# Mutations in a minibinder against LolB

The target was the outer-membrane lipoprotein LolB from Burkholderiales.

Target sequence: MTNRAVGRRRFLSIAVLPPAIWLAGCATPPAPAPGAADLWSGRLNLQLDGDPPQNYSAGFELAGNAARGEIKLFSPFGQTVASATWSSQGATLKRGEETRQYPDMATLTTELTGTALPIAPLFDWLRGQPTSLDGWEVDLTQHPQGRLSARRLHPLPGARLRVLFQ

Starting binder sequence: NRFRRYFVREFGEERYEEFERRYREEAAALGDPSRITPEMVRRLASFVVLEDDEDFVEPDFDDAVAQSYLDLVQ

Modelled complex:
Amino acid sequence: MTNRAVGRRRFLSIAVLPPAIWLAGCATPPAPAPGAADLWSGRLNLQLDGDPPQNYSAGFELAGNAARGEIKLFSPFGQTVASATWSSQGATLKRGEETRQYPDMATLTTELTGTALPIAPLFDWLRGQPTSLDGWEVDLTQHPQGRLSARRLHPLPGARLRVLFQ
Amino acid sequence: NRFRRYFVREFGEERYEEFERRYREEAAALGDPSRITPEMVRRLASFVVLEDDEDFVEPDFDDAVAQSYLDLVQ
């Protein structure tokens, strides 16, 4: 008579079926479906080579996918420092009371950090997929421990992105 | 102080001084030091170490050690 019995069946079904379809699929994982959304959080560090070198650290929350999403950046004590959204209509940066619009995330990240940052590939790297990006090397060897790094070798000056995520 | 002894042993005096500097900045920006929790102390320590450390090393201390710092500065 009660709907509670349905919930127990769903738990067992989920636990029993292996993700063999997921692993046995194509050699190349499919791109995320449009509208599929990730949710990641953690800390990041961006080092830009140069004279003087630049070093940026923030807590982050990243939501969405390469086509549409949002990133929020936080101070160590959890205050929002900046946020950015992107979609097919462009990208918006918010810092304090200031809001600026940009044609894309590459332009926005250049304004924020002085160089274009690889937001779209980052979603793949967070999923453990070593998607290549020209001029960058990604290290996913510590991905199972919630860590990844990526290094821009060219163009100069170089950069290094380090992420601790959950 | 337990926090200072831990931090200096693991990361050195210079990095501890940077932690204290950043703590004062972040506490001032927050406006109410009583809102600062042991978890916020851990996050700040991780930020300070991550900013200066090429080895990606994380601090490892519990709430009691973090609270010892808060008891000292509050």
């Amino acid at each position: 008579m009660t709907n509670r019995a349905v919930g127990r069946r769903r738990f067992l079904s989920i636990a029993v079926l292996p993700p063999a379809i997921w692993l046995a699929g194509c050699a190349t994982p499919p791109a995320p479906a449009p509208g599929a959304a990730d949710l990641w959080s953690g800390r990041l560090n961006l080092q830009l080579d140069g004279d003087p070198p630049q070093n940026y650290s923030a807590g982050f929350e990243l939501a969405g996918n390469a086509a549409r999403g949002e990133i929020k950046l936080f101070s160590p004590f959890g205050q929002t420092v900046a946020s950015a959204t992107w979609s097919s209509q462009g990208a918006t940066l918010k810092r304090g009371e200031e809001t600026r619009q940009y044609p894309d995330m590459a332009t926005l990240t250049t304004e924020l950090t002085g160089t274009a940052l690889p937001i779209a590939p980052l979603f793949d790297w967070l999923r453990g997929q070593p998607t290549s990006l020209d001029g960058w090397e990604v290290d996913l060897t510590q991905h199972p421990q919630g860590r990844l790094s990526a290094r821009r070798l060219h163009p100069l000056p170089g950069a290094r992105l380090r992420v601790l995520f959950q | 102080n337990r926090f200072r002894r831990y931090f200096v042993r693991e990361f050195g005096e210079e990095r501890y001084e940077e932690f204290e500097r950043r703590y004062r900045e972040e506490a001032a920006a927050l406006g109410d030091p009583s809102r600062i929790t042991p978890e916020m102390v851990r996050r700040l320590a991780s930020f300070v170490v991550l900013e200066d450390d090429e080895d990606f090393v994380e601090p490892d201390f519990d709430d009691a050690v973090a609270q010892s710092y808060l008891d000292l500065v509050q």

All structures and binding outcomes described here were computed, and none was measured experimentally.

## 1. F56->W and E58->R

In the starting binder, loop residue F56 lay against target R147, R162 and L164, while E58 formed a salt bridge with target R43 and touched L164. Mutating both left predicted binding about the same, and neither mutation was kept. W56 added contact with target V163, whereas R58 lost the salt bridge and sat near the like-charged target R147. A gain and a loss may have cancelled.

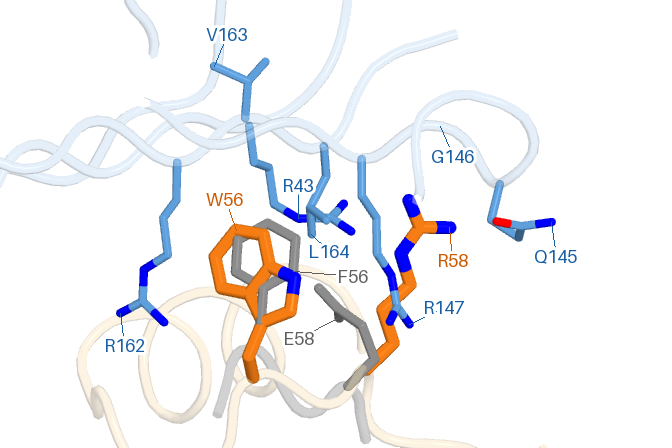
F56->W and E58->R near target R43, R147, R162 and L164, with old side chains gray, new ones orange and target residues blue. Dashes in these pictures mark polar contacts in a single prediction; the discussion ignores those that don't recur across predictions.

## 2. F47->I and E54->Y

F47, in binder helix 3, contacted target R43, S57, A58, S75 and P76; the binder's loop residue E54 only grazed target R160 and R162. The pair was predicted to impair binding relative to the start. Y54 made a backbone hydrogen bond to target R160, but I47 no longer reached target S57 or S75. Isoleucine probably covered this surface less well than the ring, although neither mutation was tested alone.

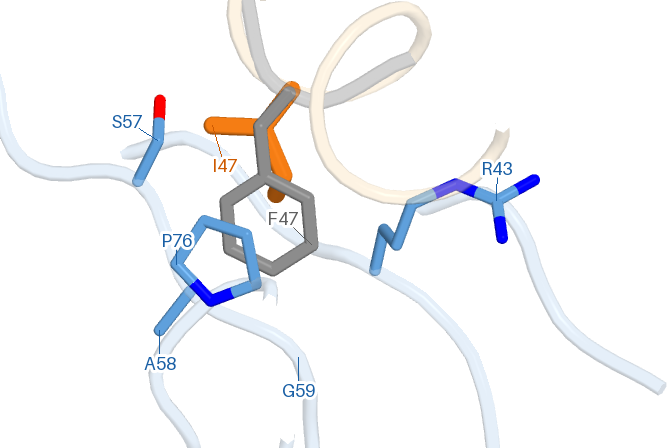
F47->I among target R43, S57, A58 and P76, with the old binder laid onto the new pose.

## 3. E26->Y

E26, in binder helix 2, rested on target P76 and F77. Tyrosine made no appreciable difference to predicted binding, so the start remained the best design so far. Y26 kept both contacts and added target S75, suggesting that neither the negative charge nor extra surface mattered much here.

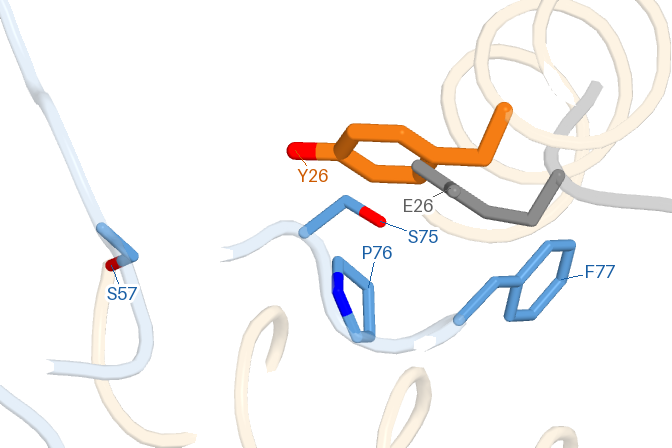
E26->Y beside target S75, P76 and F77.

## 4. R43->P and E58->Q

The binder's own R43, in helix 3, hydrogen-bonded to the backbone of target P76, while binder E58 paired with target R43. Together the mutations were predicted to impair binding. P43 touched target R43 and Q58 still touched target L164, but both polar interactions disappeared. Those losses could account for the result, as could strain from a proline within a helix.

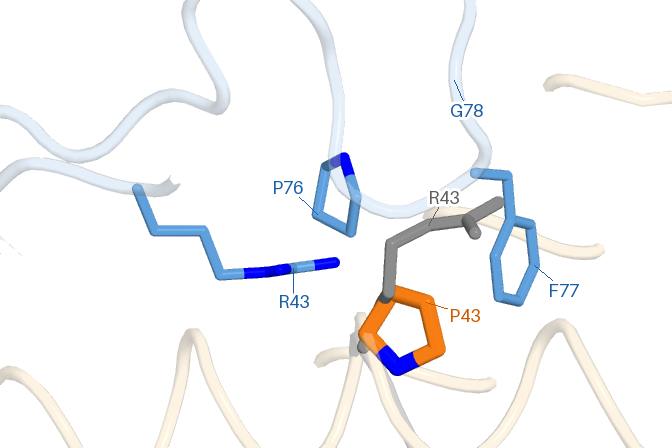
Binder mutation R43->P near target R43, P76 and F77.

## 5. E26->L and F56->E

Binder E26 met target P76 and F77, and binder F56 covered target R147, R162 and L164. Replacing both was predicted to impair binding severely. The binder could not be placed reliably, leaving its new contacts unknown. Loss of the aromatic ring was a plausible cause, despite glutamate's complementary charge to the arginines, but L26 may have contributed.

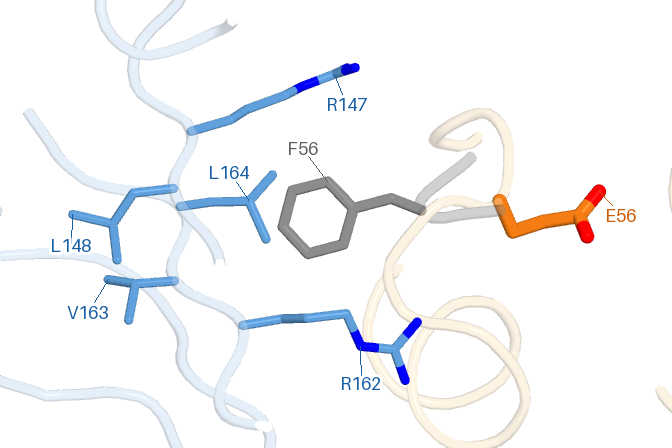
F56->E near target R147, R162 and L164, with the variant laid onto the earlier design's pose.

## 6. S46->A and D55->E

S46, in binder helix 3, leaned on target R43, and the binder's loop residue D55 made marginal contact with target R162. These mutations were predicted to improve binding, and both were carried forward. A46 preserved the contact with target R43. E55 formed a backbone hydrogen bond to target R162, despite approaching the like-charged D139, and binder E58 gained a salt bridge with target R147. A better-seated loop or alanine's preference for helices might explain the gain.

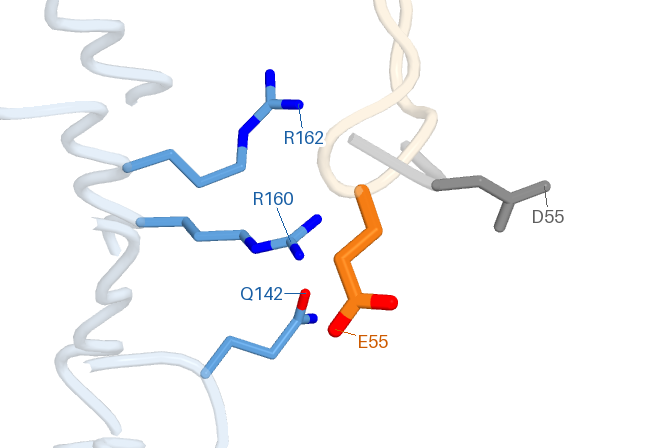
D55->E beside target Q142, R160 and R162.

## 7. L30->K

L30, in binder helix 2, lay just within reach of target F77 and Q79. Compared with design 6, lysine was predicted to impair binding. K30 remained just as peripheral, while binder E55 lost its backbone hydrogen bond to target R162. The contacts at the mutated position offered no explanation.

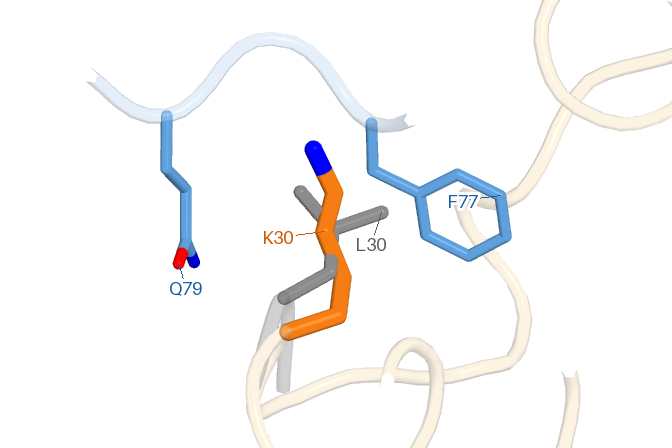
L30->K near target F77 and Q79.

## 8. A46->E

Binder A46 sat against target R43 in the best design so far. A glutamate here was predicted to impair binding, and alanine stayed. E46 did form a salt bridge with target R43, but the backbone hydrogen bond between binder E55 and target R162 was lost. The new charge pair may have been too little compensation for a disturbed loop.

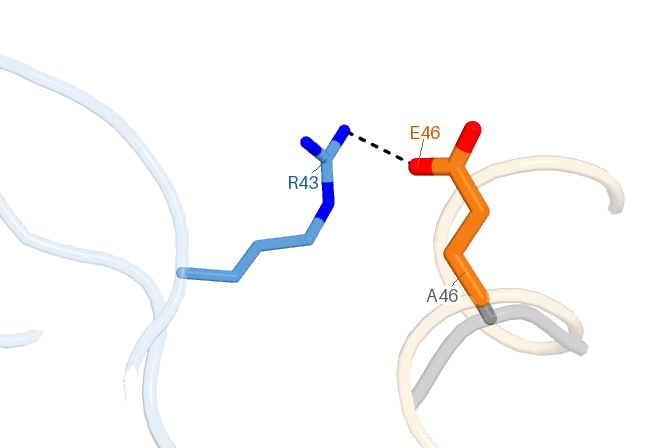
A46->E next to target R43.

## 9. E26->M and L50->F

Binder E26 touched target P76 and F77. L50, in binder helix 3, contacted target N45 and L164 and made a backbone hydrogen bond to R162. The double mutation was predicted to impair binding greatly. M26 kept the old contacts and F50 reached further, to target R43 and L44. However, binder Y23 left target F77, and binder E51 and E55 lost backbone hydrogen bonds to target N55 and R162, respectively. The bulkier ring may have displaced its neighbors, though its effect was not isolated.

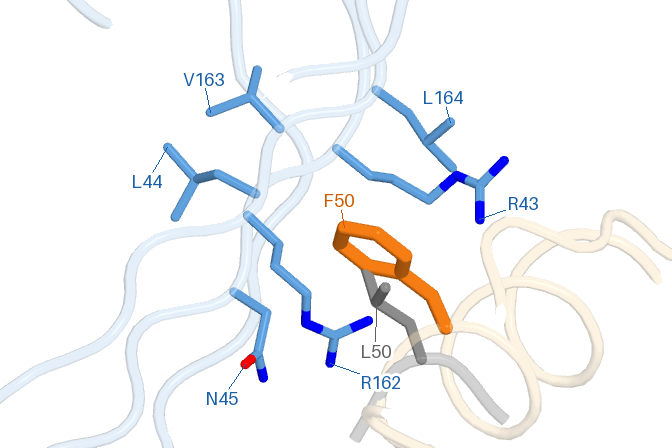
L50->F among target R43, L44, N45, R162 and L164.

## 10. D53->N

In design 6, the binder's loop residue D53 only brushed target Q47 and R160. Its conversion to asparagine was predicted to improve binding, giving a new best design so far. N53 hydrogen-bonded to target R162 through both backbone and side-chain interactions. Binder L50 also settled against that arginine, and binder E51 gained a hydrogen bond to target S57. The neutral amide apparently let this segment fit more closely along the target's strands.

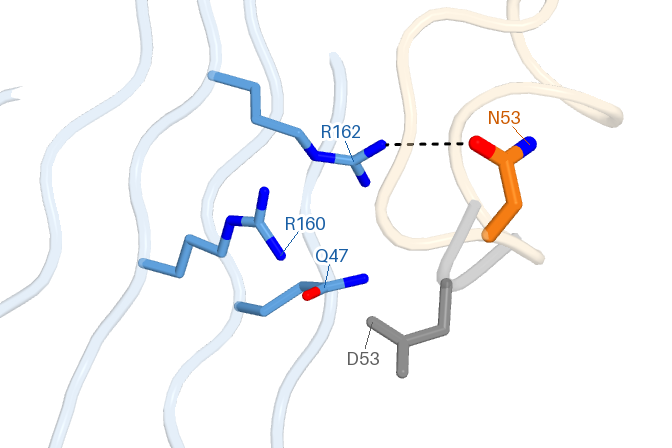
D53->N beside target Q47, R160 and R162.

## 11. E26->P

Binder E26 still lay against target P76 and F77 in design 10. Proline was predicted to impair binding sharply. P26 retained only F77, and binder L50 and N53 lost some of their contact with target R162. Lacking a backbone amide hydrogen, proline probably distorted helix 2, with effects that spread across the interface.

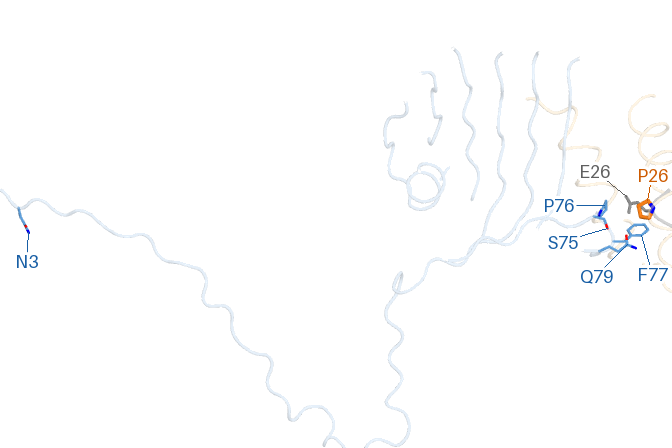
E26->P near target S75, P76, F77 and Q79.

## 12. E26->K and F56->L

Binder E26 bordered target P76 and F77, while binder F56 now spanned target R147, L148, R162 and L164. This combination was predicted to impair binding markedly. No dependable bound arrangement emerged from which to read contacts. As in design 5, removing the ring was a possible cause that could not be separated from the mutation at position 26.

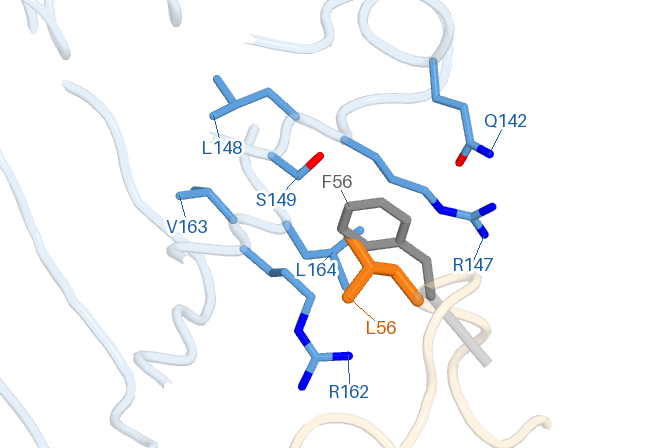
F56->L among target R147, L148, R162 and L164.

## 13. R15->S and R43->Q

R15, in binder helix 2, had no persistent contact with the target, and binder R43 hydrogen-bonded to the backbone of target P76. Exchanging both arginines was predicted to improve binding over design 10, and both mutations were retained. S15 stayed away from the interface, and Q43 only skimmed target R43 and P76. Binder E54 gained a backbone hydrogen bond to target R162 as N53 lost its side-chain bond there. These contacts did not clearly explain the gain; reduced positive charge may have suited the arginine-rich site.

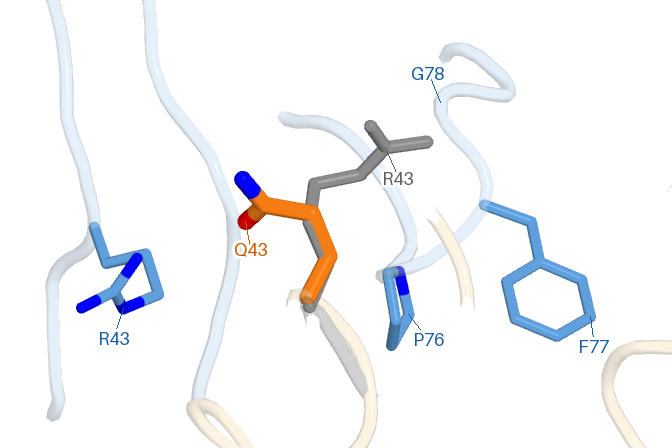
Binder mutation R43->Q near target R43, P76 and F77.

## 14. I36->V and E58->R

The binder's loop residue I36 touched target F77, and binder E58 formed salt bridges with target R43 and R147. Relative to design 13, the mutations were predicted to impair binding heavily. V36 still reached F77, but R58 put a positive charge beside both arginines. Repulsion was the likelier cause, although valine was not excluded. The same reversal had been tolerated in design 1, where it accompanied W56 and there was no bridge to target R147 to lose.

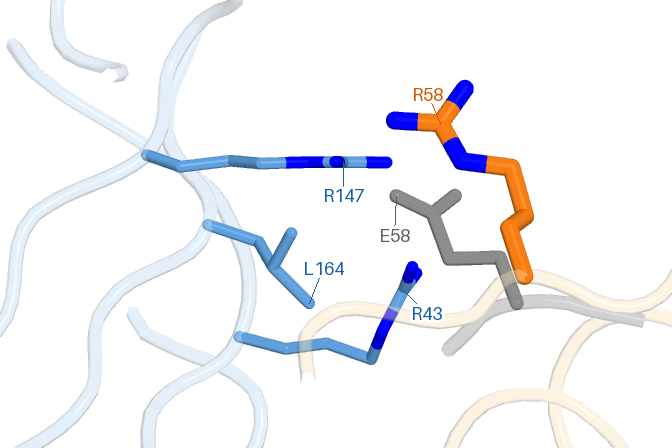
E58->R beside target R43, R147 and L164.

## 15. Y23->F and E55->D

Y23, in binder helix 2, rested on target F77, and binder E55 made a backbone hydrogen bond to target R162. Predicted binding was essentially unchanged by the pair, so design 13 stood. F23 and D55 preserved the respective contacts, suggesting that the tyrosine hydroxyl and the longer acidic side chain were dispensable in this setting.

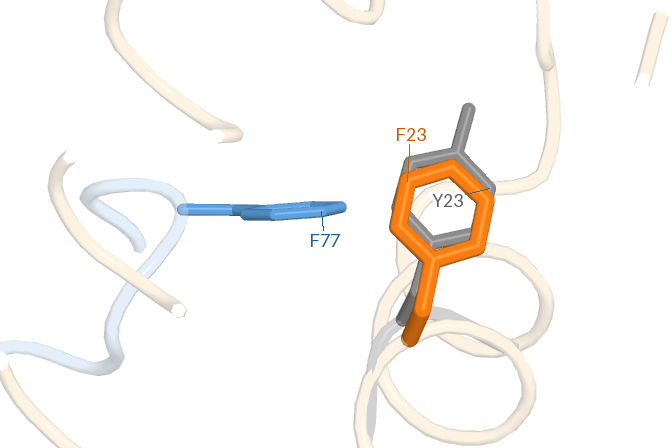
Y23->F against target F77.

## 16. E26->P

In design 13, binder E26 continued to contact target P76 and F77. Introducing proline into this background was predicted to impair binding severely. P26 touched only F77 and the binder shifted, costing its E54 a salt bridge with target R160 and a backbone hydrogen bond to R162. Since tyrosine had been tolerated here, helix distortion seemed more likely than a need for glutamate.

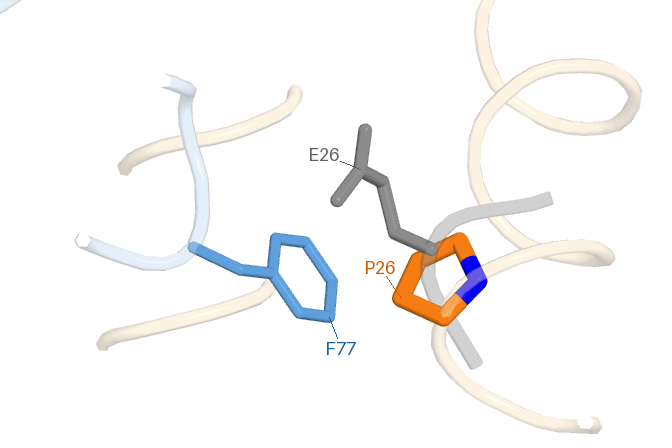
E26->P near target F77, with the old binder laid onto the new pose.

## Final design and what the predictions favored

Design 13 was the best overall. Its mutations from the start, R15->S, R43->Q, S46->A, D53->N and D55->E, were together predicted to improve binding greatly, and its interface was modelled with confidence.

Final binder sequence: NRFRRYFVREFGEESYEEFERRYREEAAALGDPSRITPEMVRQLAAFVVLEDNEEFVEPDFDDAVAQSYLDLVQ

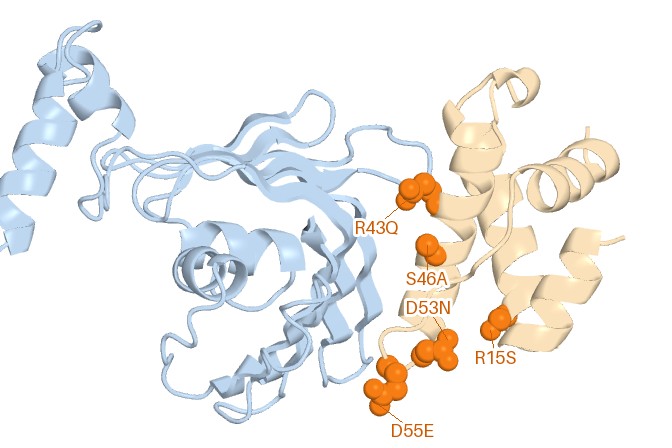
The final complex, with the target pale blue, the binder pale orange and side chains that differ from the start as orange spheres.

The predictions favored a largely nonpolar cradle for target P76 and F77, built from binder Y23, E26, I36, M40 and L44. Alongside it, they favored aromatic F47 over target S57 and A58, small A46 against target R43, and leucine at position 50. Binder E51 hydrogen-bonded to target N55 and S57, while binder residues 53 to 55 held target R162 through backbone hydrogen bonds, with asparagine preferred to aspartate at 53. An aromatic residue at binder position 56 and an acidic one at 58, facing target R43 and R147, completed the interface.

The predictions disfavored proline at binder position 26, lysine at 30 and glutamate at 46. Paired mutations also argued, less directly, against removing the rings at 47 and 56, enlarging 50, or placing proline at 43 or a positive charge at 58. An added local contact was generally not favored when hydrogen bonds along the target's strands were lost with it.